# Side-chain recognition between a minibinder and a DUF2059 protein

The starting design, an 88-residue minibinder, rested its third and fourth helices against a largely helical site on a DUF2059 domain-containing protein from Comamonadaceae.

Target sequence: MKSWILAAALGMTAIAPASAQTTQALAYKLAEVTVGENFKDVKVLIDGAFDNLQKTAAASGKSDRTLEIWVEEMKNAMNRENFIKVIGDVWARDMTRDELQQALDFVTSPVGRKFQMASETVKSPRNLAPIFRDACDRAKSRVTAAGGKATDLDAACSQFR

Starting binder sequence: SKLDELAAALEAAPSNSSADSLKNYIKSLIKALEDNDNPTPEELGEAMLLSIFAAVKFGAGVDLSNEDIKKELNDLSKKLSKVFIDKM

Co-folded model of the target and the binder:
Amino acid sequence: MKSWILAAALGMTAIAPASAQTTQALAYKLAEVTVGENFKDVKVLIDGAFDNLQKTAAASGKSDRTLEIWVEEMKNAMNRENFIKVIGDVWARDMTRDELQQALDFVTSPVGRKFQMASETVKSPRNLAPIFRDACDRAKSRVTAAGGKATDLDAACSQFR
Amino acid sequence: SKLDELAAALEAAPSNSSADSLKNYIKSLIKALEDNDNPTPEELGEAMLLSIFAAVKFGAGVDLSNEDIKKELNDLSKKLSKVFIDKM
């Protein structure tokens, strides 16, 4: 069996003098600062998928040392440092030095950090509930106006109270 | 091939995604493998890479504290694993 493992792109780093950061150095710093809690969740999903693959292979009598080694190497490749390099290389290609500096200044500023934390909490059901509570109230009004029973929506809407 | 179409669809999909995006993509991978009676090792490798890339691209939109979502994704993962192992 042939294993296709793409080697990580060989980064030729031409580091700018210490008095000015290169586009690539800024892109890596930005990637490091922005790679966060989302990587952990992605890692959990990927590790779980590989664990299921190994369990399935064992249950089917098809587990061997080659599969175990491959799974270990794939799980190990899914690490924070590899993601920083991939993201940073793309940003260095697609963004200018000045754009990267502005982004880095923002995300490392007090307001930038506060914005990032606030953006994560918006997704919580508690903060989104008012939107769906209003939609439920409007839906109940429309159902009543159409001759239906608004209480038919109680089960679907109870979670937003 | 179907895997090439799925690769293009993954590249084109917006990264601001949801658990539904990941679930639907994994279902499409399962169907593509089920419909291919004798996949080559390269096709099996591609299918595995596409599942990883989908988890990377859509996984940030998955609420792992939701037990129903966790169960659905785990069940899909087990089904994909079964199809993959059966084709090896």

Binder helix 3 met a hydrophobic surface that included target I46, F50, W70 and F83, while helix 4 ran along target N52, L53 and T56. Every structure and outcome here was computed, and none was measured. All mutations were in the binder, and each variant was built on and compared with the parent, the best design up to that point.

## 1. D35E+N38D+A60P

With D35E+N38D+A60P, predicted binding stayed put. Binder positions 35, in helix 2, and 38, in a loop, made no steady target contact before or after. In helix 3, proline kept alanine's contact with target N38 and added V42, but binder V62 lost target L45, perhaps an even trade. The parent was retained.

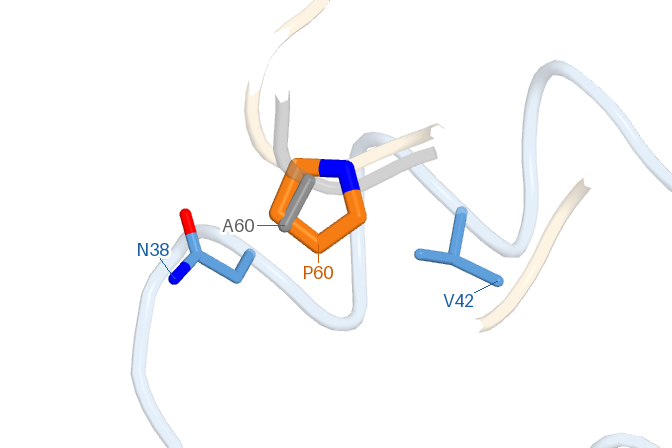
A60P beside target N38 and V42, with the old side chain gray, the new one orange and target residues blue. Each close-up shows one of several predicted models, with close polar atoms joined by dashes; only those that persist from model to model count as bonds in the text.

## 2. M48V+L64M+S77A

The M48V+L64M+S77A variant was predicted to bind far more weakly and was dropped. In the parent, M48 of helix 3 lay against target L53 and W70, loop residue L64 covered target D41, V44 and L45, and S77 of helix 4 hydrogen-bonded to target N52. The variant could not be placed reliably, and no single mutation could be blamed.

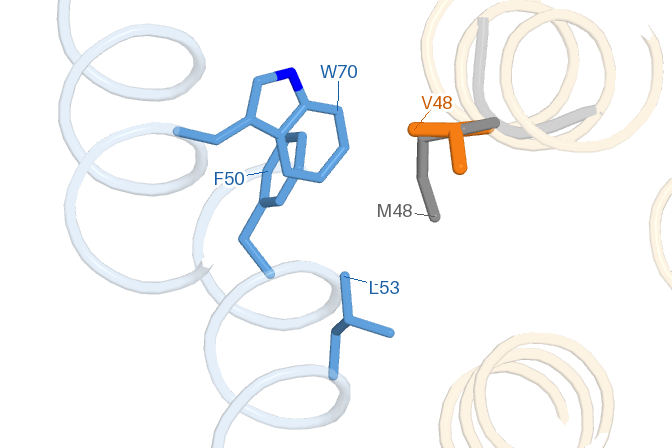
M48V laid onto the parent's pose, near target F50, L53 and W70.

## 3. S77F

S77F was expected to weaken binding greatly, and serine stayed. Phenylalanine lacks the hydroxyl that bonded to target N52 and may also have crowded the interface, although no dependable model of the complex emerged to show this.

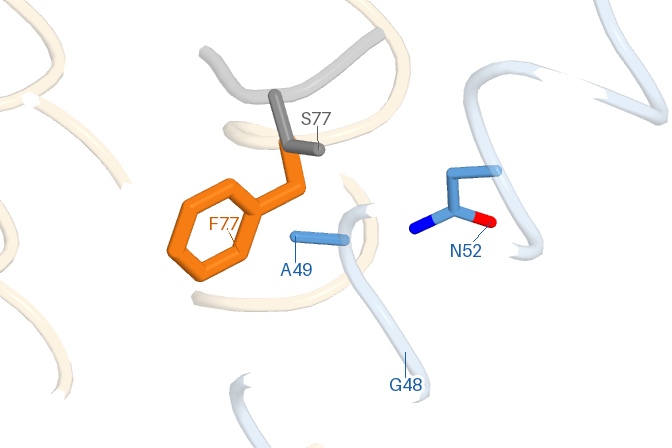
S77F with target G48, A49 and N52.

## 4. I52L

The I52L variant was predicted to associate as readily as the parent and was not kept. In helix 3, isoleucine had touched target F50 and M78. Leucine, its differently branched isomer, held only F50, suggesting that the other contact was dispensable.

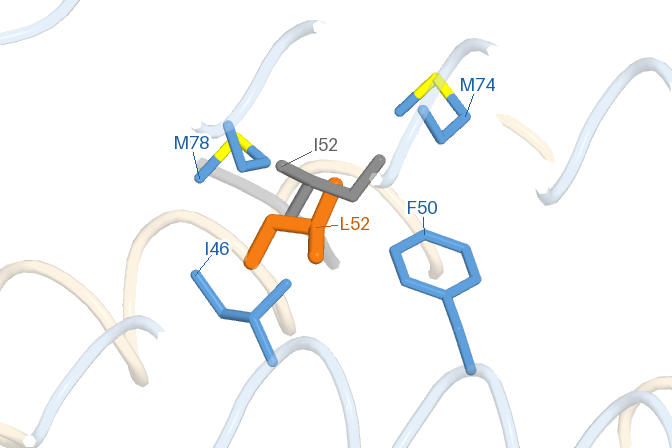
I52L among target I46, F50, M74 and M78.

## 5. V56F+S77T+I85M

With V56F+S77T+I85M, predicted binding fell sharply, and the set was discarded. Binder V56, in helix 3, had touched target F83. In helix 4, S77 had bonded to target N52, and I85 had nestled among target L53, T56, A57 and K62. Added bulk or altered shape might have spoiled the fit, but the variant's placement was uncertain and the three effects were inseparable.

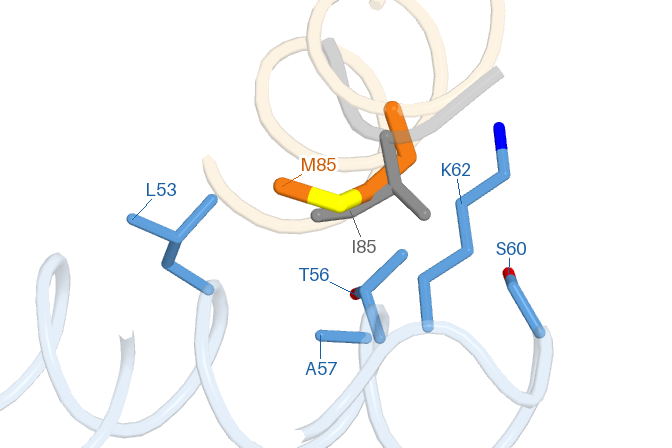
I85M among target L53, T56, A57, S60 and K62.

## 6. K82L

The K82L variant was predicted to show weaker binding, so lysine remained. Both side chains leaned from helix 4 onto target T56, and the contacts did not explain the loss.

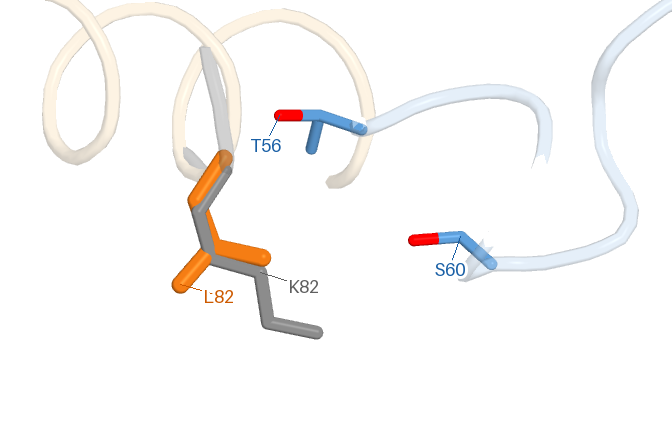
K82L beside target T56 and S60.

## 7. I52D

I52D was expected to leave binding as it was. Like leucine, aspartate kept target F50 and lost M78. Burying a carboxylate is usually costly, so this tolerance suggested that the position was partly exposed or contributed little. Isoleucine was retained.

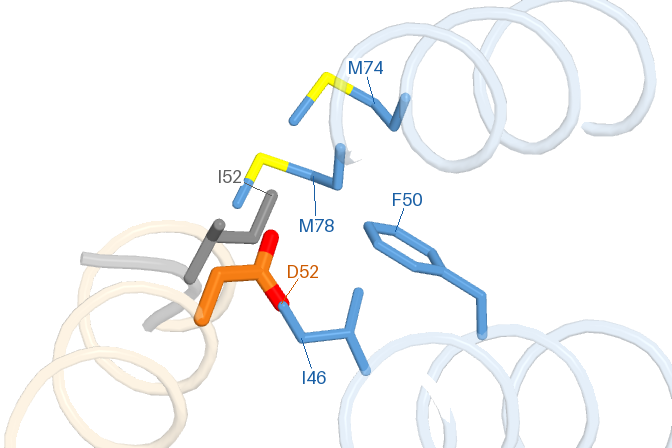
I52D among target I46, F50, M74 and M78.

## 8. S81N

The S81N variant was predicted to associate far less readily and was rejected. In helix 4, serine had fitted against target L53 and T56 and hydrogen-bonded to the L53 backbone. Asparagine, though also polar, was perhaps too large for so close an approach; its binding geometry remained unresolved.

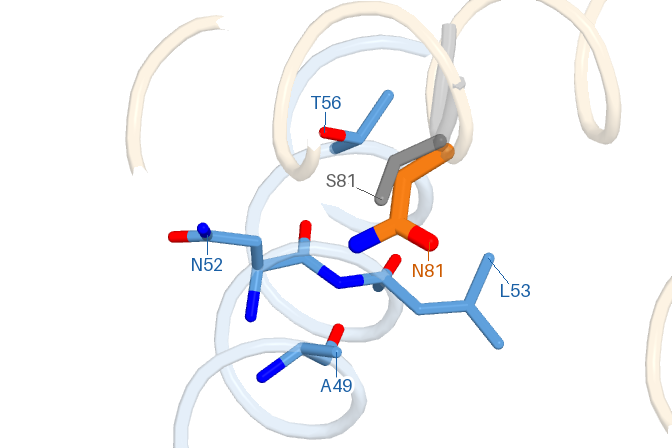
S81N laid onto the parent's pose, near target A49, N52, L53 and T56.

## 9. M48F

With M48F, predicted binding went up, and the variant became the parent. Methionine had touched target L53 and W70, whereas phenylalanine lay against A49, F50 and L53. Binder I52 also gained target I46. The broad, rigid ring probably filled this hydrophobic patch better than a flexible chain did.

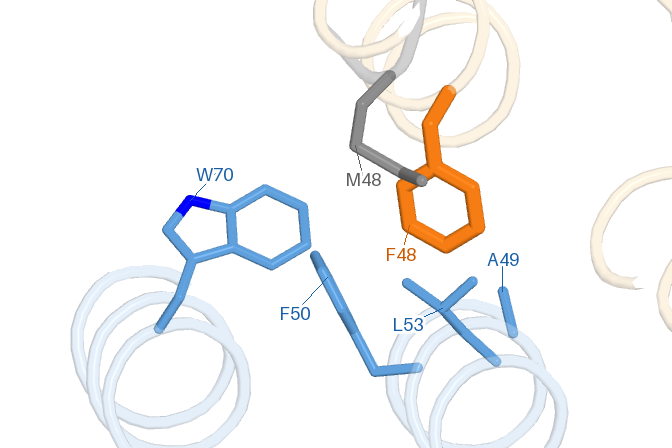
M48F among target A49, F50, L53 and W70.

## 10. F84L

The F84L variant was predicted to show stronger binding and was carried forward. In helix 4, phenylalanine had pressed on target L53, which leucine only grazed. Reduced contact did not itself explain the gain, though a smaller residue may have eased crowding where binder F48 also met target L53.

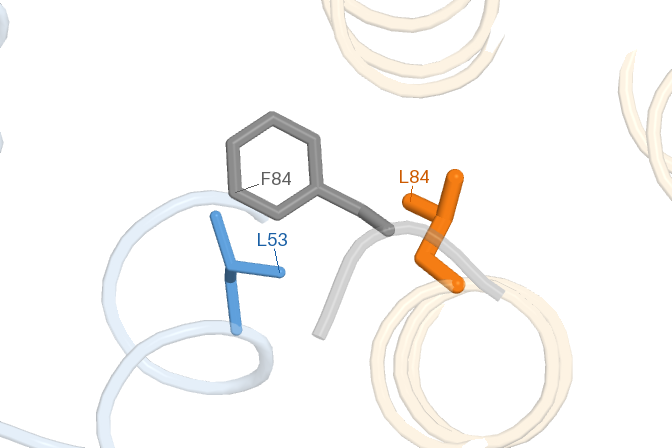
F84L beside target L53.

## 11. M88A

M88A was expected to leave binding unchanged and was not adopted on its own. At the binder's C-terminus, either residue merely brushed target K62, so the long side chain apparently offered little. Binder K82 also loosened its contact with target T56.

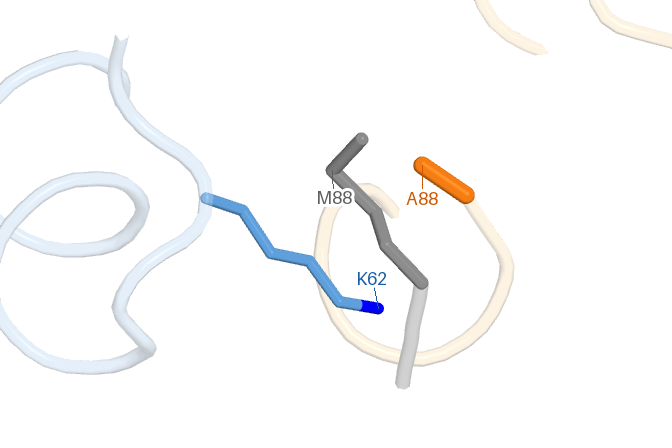
M88A beside target K62.

## 12. S51E+L84I+M88A

The S51E+L84I+M88A variant was predicted to associate more readily and became the parent. In helix 3, E51 reached target A49, where serine had made no lasting contact. Binder I84, like leucine, only skimmed target L53. The backbone of binder A88 hydrogen-bonded to target K62, and binder S81 gained packing against target N52. Since M88A alone had been neutral, the gain presumably required at least one of its companions.

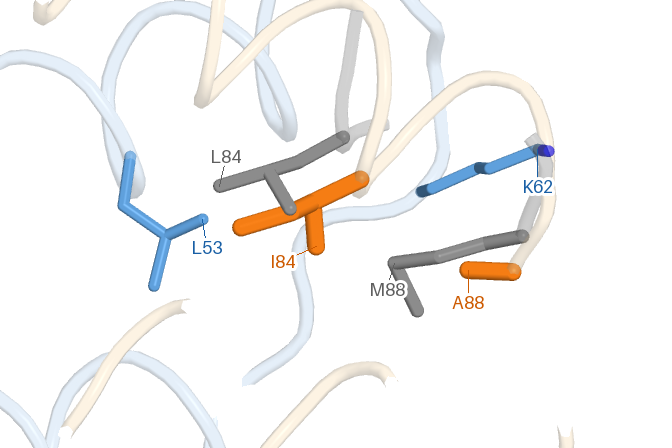
M88A and L84I with target L53 and K62.

## 13. K82I

With K82I, predicted binding held steady, and the parent stood. Isoleucine settled against target T56, which lysine now scarcely reached, but the closer contact brought no evident benefit.

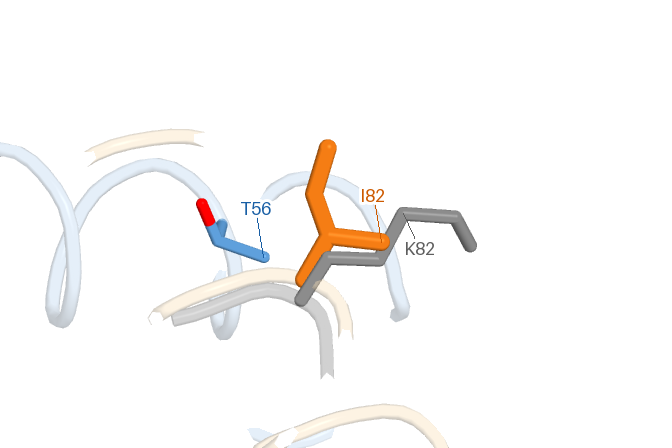
K82I beside target T56.

## 14. L49M

The L49M variant was predicted to bind on par with the parent and was set aside. From helix 3, leucine had just grazed target M74, while methionine engaged both W70 and M74. The binder also shifted on the target, possibly offsetting the added packing.

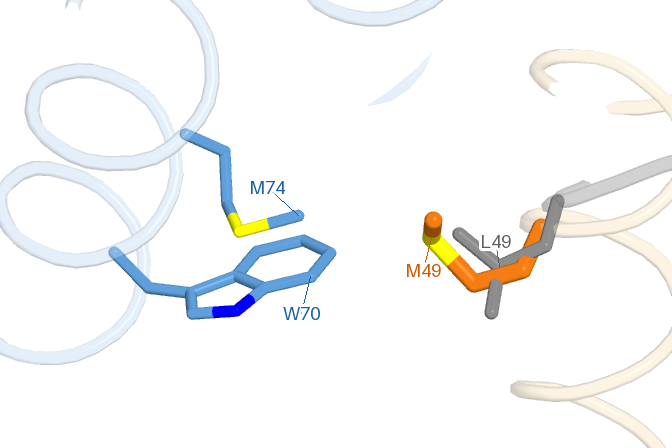
L49M beside target W70 and M74.

## 15. K82H

K82H was expected to make little difference to binding and was not kept. Histidine made fuller contact with target T56 than lysine had, while neighboring binder S81 lost its packing against target L53.

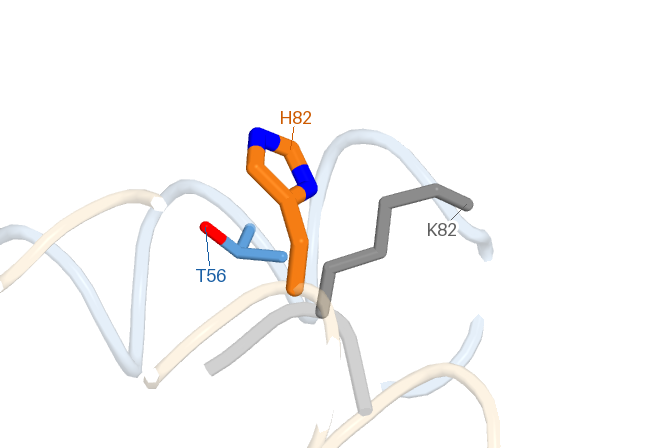
K82H beside target T56.

## 16. K82Q

The K82Q variant was predicted to associate as readily as the parent, which again stood. Glutamine also turned a glancing contact with target T56 into a firmer one. In this parent, neither that contact nor lysine's charge seemed decisive.

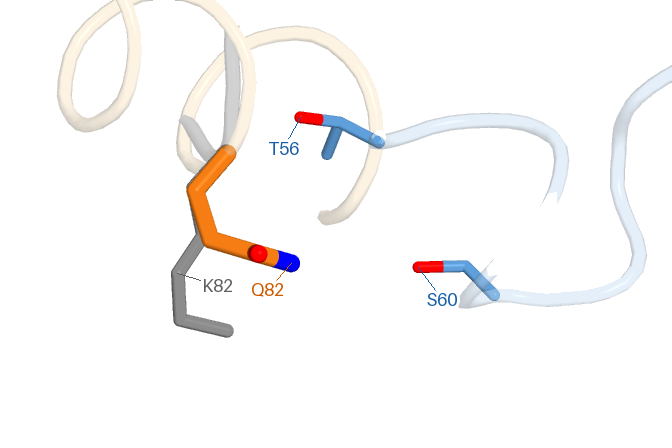
K82Q beside target T56 and S60.

## 17. G59K

With G59K, predicted binding went down, and glycine stayed. In helix 3, glycine had lightly touched target V42 and L45. Lysine lay against V42, and binder A55 gained target L45, but binder A60 and V62 lost target N38 and L45, respectively. A long, charged side chain probably disturbed the close fit to this nonpolar surface.

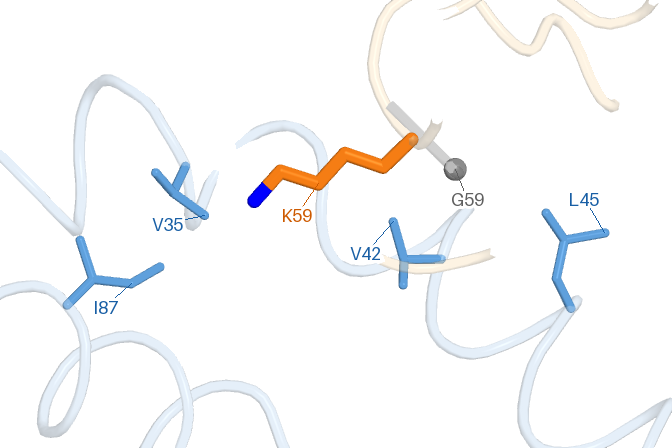
G59K among target V35, V42, L45 and I87.

## The final design and the target's preferences

The best design was variant 12, which carried M48F+S51E+F84I+M88A relative to the start and was predicted to bind far better than it.

Final binder sequence: SKLDELAAALEAAPSNSSADSLKNYIKSLIKALEDNDNPTPEELGEAFLLEIFAAVKFGAGVDLSNEDIKKELNDLSKKLSKVIIDKA

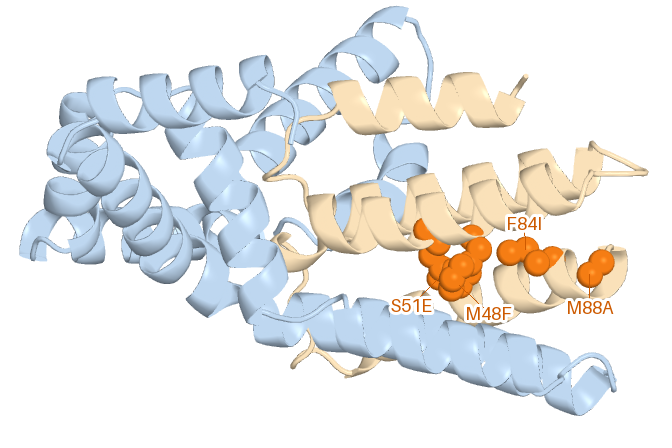
The whole final complex, with the target pale blue, the binder pale orange and side chains that differ from the start as orange spheres.

The predictions favored a hydrophobic face on binder helix 3, with an aromatic ring at position 48 that in the final model met target A49, F50, L53 and W70. Binder I52 and V56 extended that face, and loop residues V62 and L64 covered target L45. On helix 4, they favored small polar side chains, with S77 bonding to target N52 alongside binder N74, and S81 bonding to the backbone of target L53. Binder I85 supplied nonpolar packing nearby. With F48 present, an aliphatic residue was preferred to phenylalanine at binder position 84, while E51 and A88 were supported only in combination with I84.

The predictions argued against phenylalanine at binder position 77, asparagine at 81, lysine at 59 and, in the starting design, leucine at 82. Position 82 was otherwise tolerant of the mutations tried, as were 49 and 52, and extra contact alone did not ensure stronger predicted binding.